Student: The target is the ethanolamine utilization protein EutQ, from Gammaproteobacteria: MIQPLAINVDQVRYTQRPLSGQARVKMGWSVPLEDEGPLLAGFARWDGDDSPYKILDYDEVLIVLEGHFGFQLESGERFEGGPHTTLRIPRDTAVKYFGTEAKVFFVITPPGE

The starting design is a 78-residue minibinder: GETAREFLVRATKQFNRASGAADRAQEKLDRLEDEAALGNVSEATLARWRRLVAELKAREQRAYDELERAQARLERSQ

Predicted complex (target, then binder):
């Protein structure tokens, strides 16, 4: 059963995420994966450019908390901003993320079957 | 067969699964290392988990390489 919670960013256990192109990425979940709820959420610290493109099998919304963060589409079009920028990436979108000393909060739907 | 975009979808899923498995195994190993420092975990158990983590990281690396190939194919298909 999914339980109510309140998690501050200082309580999040970050894990290094290698294999992100030139990006240095740390990520941690504040809404746990183990809950298997309709939404998953966490925080990421991001510096550098991700590679290669990934096609998301979930919908994602993010808010930039610090630094500069965004994503690039297959077309080359970029969507980005500084603190308090909201970003939305629909499922089935090929993206590469990028950031400069970025801290973000993200929410996703569960991945497809 | 499989289109370039379908290949990228499949490679993305495989990479995400491999990354999750490696991360979970590393977390377990970290806890076992803590317990071993207290004398509660055998060297045989640590060796087994270290091998498992290494194998899962190798799988993650191969999935990442496959994802790069999928991107390259997609770019060629324009």
């Amino acid at each position: 059963m999914i339980q109510p919670l309140a998690i501050n960013v200082d309580q999040v256990r970050y894990t290094q995420r290698p294999l992100s192109g030139q990006a240095r990425v740390k990520m941690g979940w504040s809404v746990p994966l183990e809950d298997e709820g309709p939404l998953l959420a966490g925080f990421a610290r991001w510096d550098g450019d991700d590679s290669p493109y990934k096609i998301l099998d979930y919908d994602e919304v993010l808010i930039v908390l610090e630094g500069h963060f965004g994503f690039q589409l297959e077309s080359g079009e970029r969507f980005e901003g500084g603190p308090h920028t909201t970003l939305r990436i629909p499922r089935d979108t090929a993206v590469k993320y990028f950031g400069t000393e970025a801290k973000v909060f993200f929410v996703i739907t569960p991945p497809g079957e | 067969g499989e289109t370039a975009r379908e290949f990228l979808v499949r490679a993305t899923k495989q990479f995400n699964r491999a990354s999750g498995a490696a991360d979970r195994a590393q977390e377990k190993l970290d806890r076992l290392e803590d317990e071993a420092a207290l004398g509660n975990v055998s060297e045989a158990t640590l060796a087994r988990w270290r091998r498992l983590v290494a194998e899962l990281k190798a799988r993650e690396q191969r999935a990442y390489d496959e994802l790069e190939r999928a991107q390259a194919r997609l770019e060629r298909s324009q």

Where do they meet?

Tutor: The binder's two helices lie against the target's Pro52, Tyr53, Lys54 and Ile55 and a loop carrying Arg17 and Leu19. Every structure here is modelled, and every verdict on binding is a prediction drawn from such a model, with nothing measured. Each mutant is built on and compared with the baseline, the best design so far.

Student: What about K13R, F15Y and Y64V together? Lys13 touches the target's Asp57, and Phe15 its Leu19 and Lys54. Tyr64 lies on target Leu19 and Pro52, hydrogen bonding to the backbone of Gly21 and Ser51.

Tutor: This mutant is predicted to impair binding, and it has no reliable pose. Valine lacks tyrosine's reach and hydroxyl, which may matter, but any of the three mutations could be responsible.

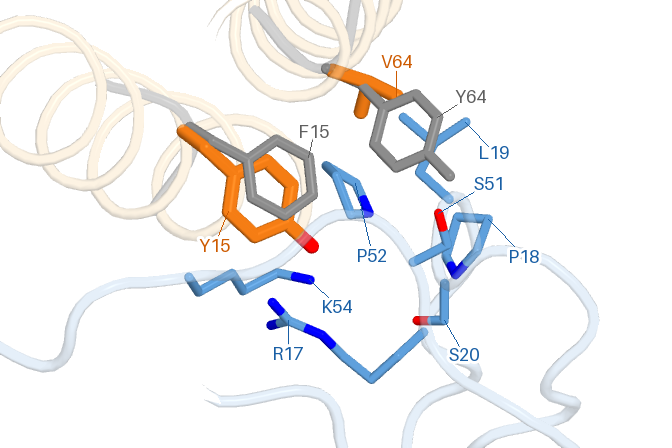
Y64V and F15Y are overlaid on the baseline pose near target Leu19, Pro52 and Lys54, with old side chains gray, new ones orange and target residues blue. The close-ups each come from a single predicted structure, whose polar contacts are dashed; the text goes by what most predictions agree on, which may be fewer bonds.

Student: Suppose Y64V comes with R5N and Q61V. Arg5 rests on target Ile55 and forms a salt bridge with Glu74, while Gln61 grazes target Leu19.

Tutor: The calculation disfavors that combination and cannot place the binder with confidence. Short, neutral asparagine cannot make the salt bridge, a plausible cost on top of losing the tyrosine.

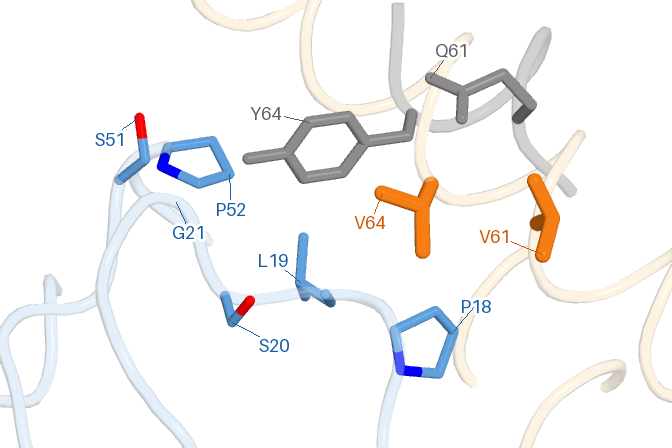
Y64V and Q61V appear beside target Leu19, Gly21 and Pro52.

Student: And F15Q, D23T and Q71M? Besides Phe15, these replace Asp23, which pairs with target Arg17, and Gln71, which contacts target Pro52 and Tyr53 and hydrogen bonds to the latter's backbone.

Tutor: By the model, this mutant is less likely to bind. No clear arrangement emerges. It gives up an aromatic ring, a charge and a hydrogen-bonding amide at once, so their effects cannot be separated.

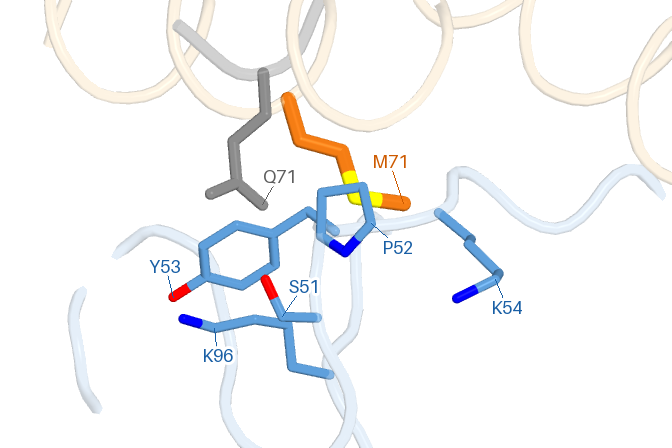
Q71M is superimposed on the baseline pose by target Pro52 and Tyr53.

Student: What does R5P do alone, replacing the arginine that meets target Ile55 and Glu74?

Tutor: It is predicted to be damaging, so the starting design remains the baseline. The pose is uncertain, but proline removes both the charge and a backbone hydrogen bond donor, and may disturb the start of the first helix.

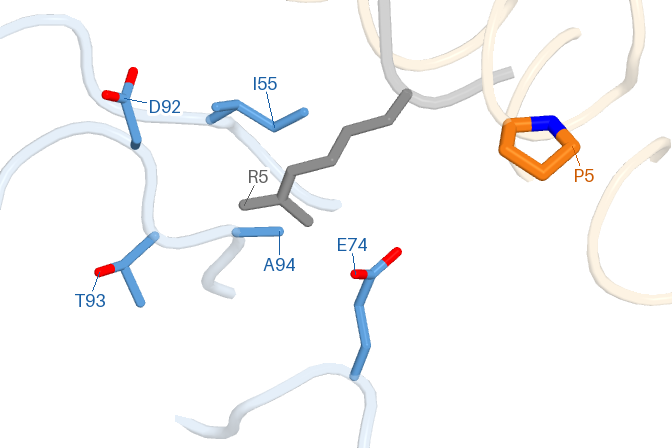
R5P is shown with target Ile55 and Glu74.

Student: How about T12S? Thr12, in the first helix, leans on target Lys54 and hydrogen bonds to the backbone of Ile55.

Tutor: This is predicted to improve binding greatly, and becomes the baseline. Ser12 keeps the hydrogen bond and now sits against Ile55. Farther along, binder Glu27 reaches target Pro32 and the backbone of Leu33 and Glu34, while binder Arg5 and Lys13 lose their packing on Ile55 and Asp57. Serine is threonine minus a methyl group, so I infer that the methyl crowds this spot and that the helix settles differently without it.

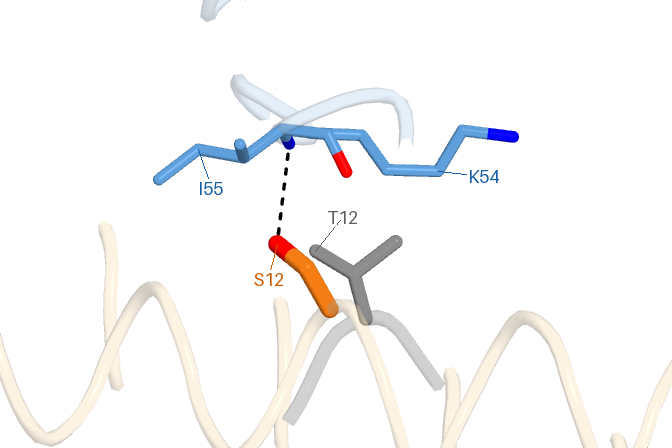
T12S is drawn against target Lys54 and Ile55.

Student: On that baseline, what of E33L, L38S and Y64V? Binder Glu33 and Leu38 make no lasting target contact, while Tyr64 now covers target Pro18, Leu19, Ser20 and Pro52.

Tutor: The set is predicted to be tolerated, with about the same result, and is not carried forward. Val64 touches only Pro18. The tyrosine's broad contact seems dispensable in this background, unless the other mutations offset its loss.

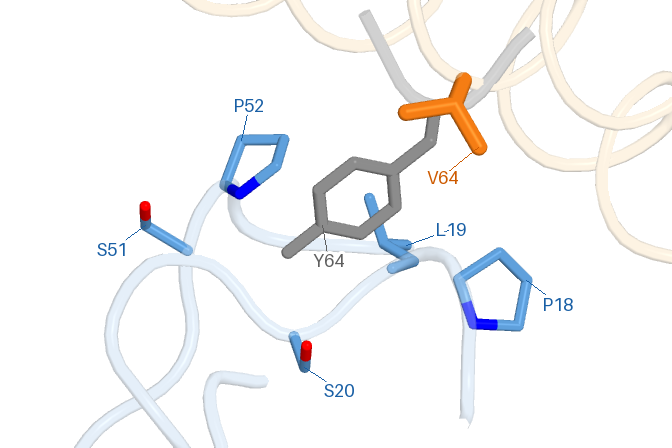
Y64V is seen among target Pro18, Leu19, Ser20 and Pro52.

Student: Consider S12L, E27V and E60Y. Ser12 holds target Ile55, and Glu60 touches target Pro18. Glu27 has its contacts from target Pro32 to Glu34, though it lies near Glu34's like charge.

Tutor: These are strongly disfavored by the calculation, which finds no trustworthy pose. Leucine at 12 adds bulk and removes the hydroxyl, fitting the idea of a tight polar spot, though the other mutations may contribute.

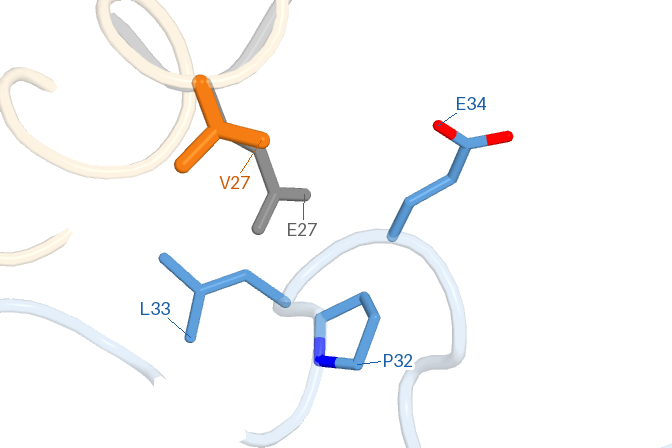
E27V is laid onto the baseline pose beside target Pro32, Leu33 and Glu34.

Student: What about S12Q, E60L and Y64A, which alter the contacts with target Ile55, Pro52 and the Pro18 loop?

Tutor: The model makes this mutant far less likely to bind and leaves its placement unresolved. Glutamine can hydrogen bond, but is probably too long for serine's space. Changing two loop contacts could add to the cost.

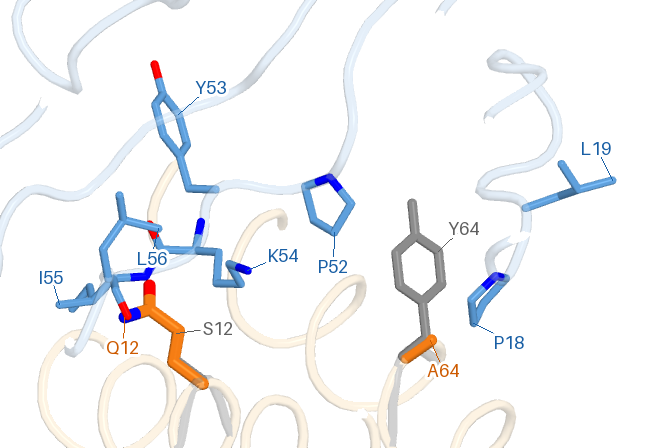
Y64A and S12Q are overlaid on the baseline pose near target Leu19, Pro52 and Ile55.

Student: And L8F, S12T and D23E? Leu8 and Ser12 both touch target Ile55, and Asp23 now lies against target Trp29 and hydrogen bonds to it.

Tutor: Together they are predicted to be very damaging, with no dependable pose. Restoring threonine reverses a mutation that is strongly favored alone, making it the leading suspect.

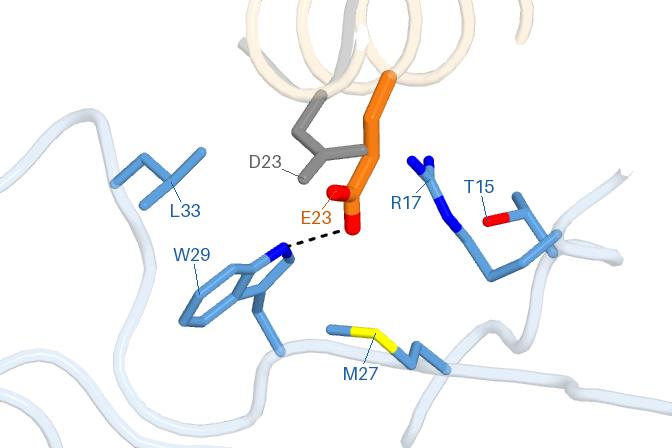
D23E is shown near target Arg17 and Trp29.

Student: How do N16Y, E27Q and D30P fare? Asn16 hydrogen bonds to target Asp57, and Glu27 to the backbone of target Leu33 and Glu34. Asp30 touches target Arg13 and bonds to it through its own backbone.

Tutor: They are predicted to impair binding severely. Without a convincing pose I can only suggest causes: proline may break the first helix, and tyrosine may be too large for asparagine's place.

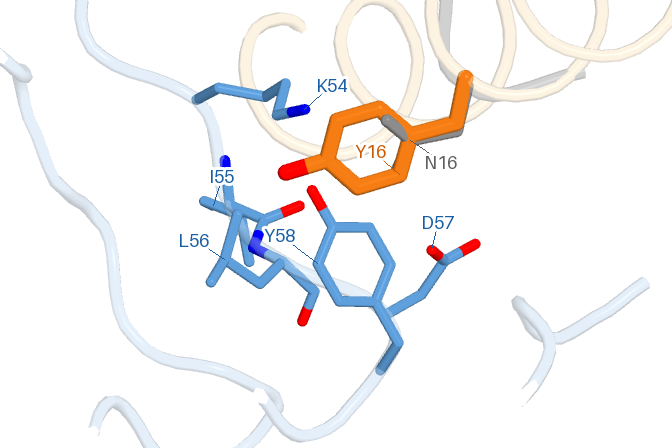
N16Y is superimposed on the baseline pose by target Lys54, Ile55 and Asp57.

Student: Take R5P with L67F and E68H. Arg5 still pairs with target Glu74. On the second helix, Leu67 contacts target Pro52 and Lys54, and Glu68 also meets that proline.

Tutor: The calculation heavily disfavors this mutant and settles on no pose. R5P is already unfavorable alone in the starting design, so this says little about the two new rings.

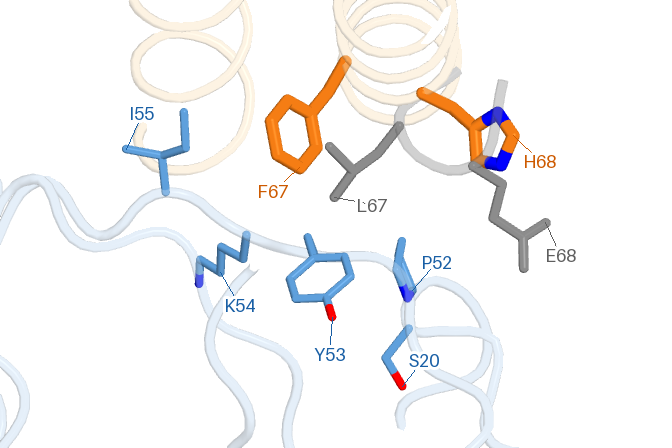
L67F and E68H appear with target Pro52 and Lys54.

Student: What about L74F by itself? The binder's Leu74 only brushes the target's Glu74.

Tutor: It is predicted to be highly damaging, and the binder can no longer be placed reliably. So faint a contact doesn't explain that. The ring might crowd the target or the binder's other helix, but this is conjecture.

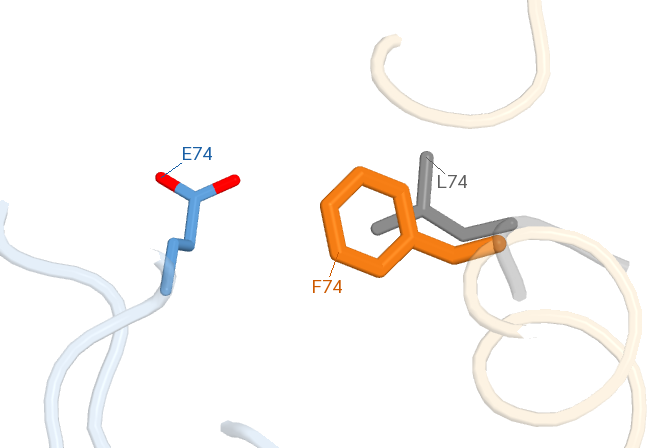
The binder's L74F is drawn beside the target's Glu74.

Student: And D23M, E27A and Y64F? The old residues meet, respectively, the target's Trp29, its Pro32 to Glu34 stretch, and its Pro18 loop and Pro52.

Tutor: This mutant is less likely to bind, by the model, so the baseline still carries only T12S. Met23 touches Trp29 without a hydrogen bond, Ala27 hardly reaches Leu33, and Phe64 keeps Leu19 and Pro52. Lost hydrogen bonds and packing may outweigh the gains elsewhere, which include a salt bridge from binder Asp30 to target Arg13.

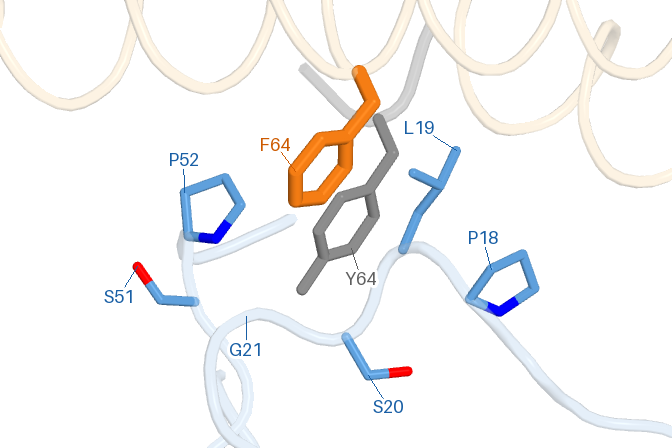
Y64F is shown with target Pro18, Leu19 and Pro52.

Student: What happens with L8M, D30F and Q61I? Leu8 rests on target Ile55, Asp30 on target Arg13, and Gln61 on target Pro18.

Tutor: The combination is predicted to be advantageous, and all three mutations enter the baseline. Met8 moves to target Tyr53, Phe30 lies on Arg13 and Thr15, and Ile61 meets Leu19. Binder Asn16 gains a hydrogen bond to the Ile55 backbone, while Asp23 and Glu27 lose theirs to target Trp29 and Leu33. Added nonpolar packing, such as a ring against arginine's long side chain, may be the reason, but no mutation can take sole credit.

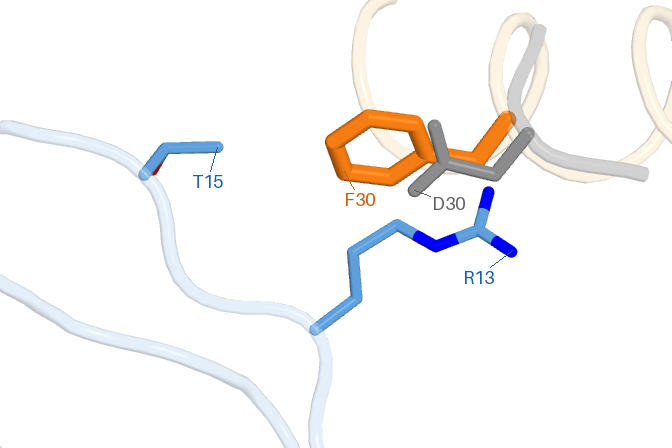
D30F is seen next to target Arg13 and Thr15.

Student: Then what of M8L, K28H and Q71S? Met8 touches target Tyr53, and Lys28 has no steady partner on the target. Gln71 contacts target Pro52 and Tyr53, bonding to the latter's backbone.

Tutor: These are favored by the calculation and form the new baseline. Leu8 spans Tyr53 and Ile55, His28 touches and hydrogen bonds to target Glu34, and Ser71 keeps glutamine's contacts with a shorter side chain. Binder Asn16 adds a hydrogen bond to target Lys54, and Glu60 a salt bridge to target Arg17, though Glu60 and Ile61 both leave Leu19. The new polar contacts plausibly outweigh the losses.

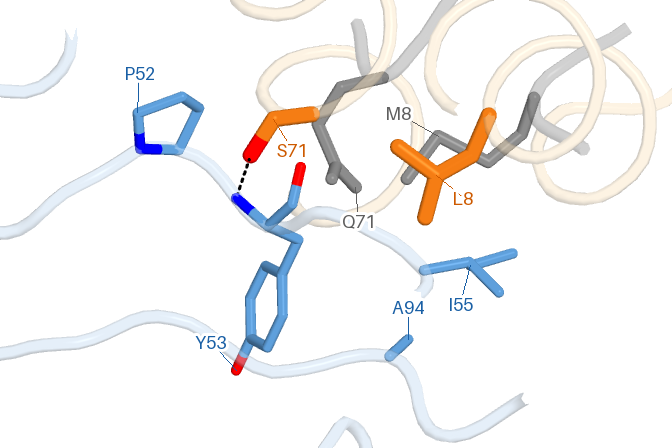
Q71S and M8L are drawn with target Pro52, Tyr53 and Ile55.

Student: How about L8F, V9R and D23I? Leu8 lies on target Tyr53 and Ile55, and Val9 on Ile55 too. Asp23 pairs with target Arg17 and touches Trp29.

Tutor: They are predicted to impair binding, so the baseline stands. Phe8 extends its contacts to target Lys54 and Ala94, Arg9 stays on Ile55, and Ile23 lies against Arg17 and Trp29. However, the salt bridge at 23 is gone, as is binder Asn16's hydrogen bond to target Asp57. The wider packing may not repay those losses.

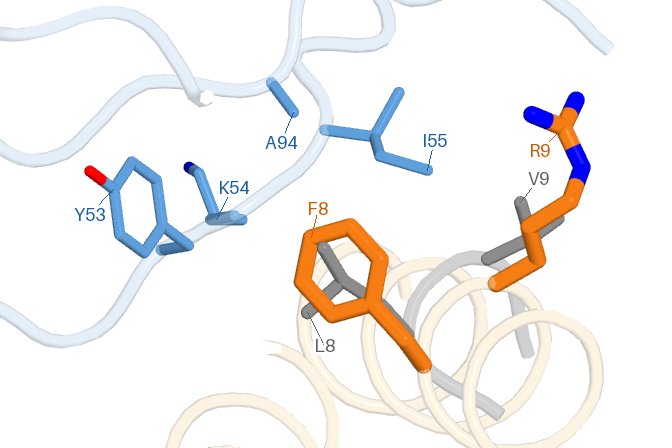
L8F and V9R appear beside target Tyr53, Lys54, Ile55 and Ala94.

Student: Which design comes out best overall?

Tutor: The one carrying T12S, K28H, D30F, Q61I and Q71S. Its modelled interface is confident, and by the model it is far more likely to bind than the start.

Its sequence is: GETAREFLVRASKQFNRASGAADRAQEHLFRLEDEAALGNVSEATLARWRRLVAELKAREIRAYDELERASARLERSQ

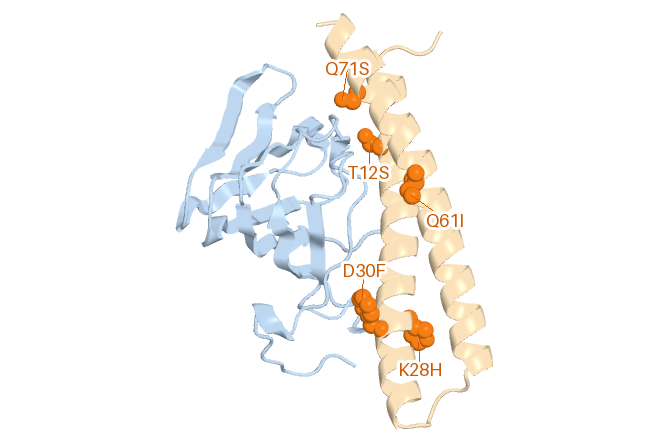
The whole final complex shows the target in pale blue and the binder in pale orange, with side chains that differ from the start as orange spheres.

Student: So what does this target want from a binder?

Tutor: The predictions most clearly favor serine at binder position 12, a small side chain whose hydroxyl reaches the backbone of target Ile55. Around it, nonpolar Leu8, Val9, Phe15 and Leu67 cover the target's Pro52 to Ile55 stretch, while Asn16 and Ser71 hydrogen bond to its backbone.

The favored design also matches charges, with Arg5 facing target Glu74, and Asp23 and Glu60 facing target Arg17. It sets aromatic Phe30 against target Arg13 and polar His28 against target Glu34, although support for these comes only from combined mutations. Tyr64 makes broad contact but appears replaceable in at least one background.

The predictions argue against proline at 5, phenylalanine at 74 and threonine at 12. Less directly, they discourage still larger residues at 12, proline in the middle of the first helix, and giving up aspartate at 23.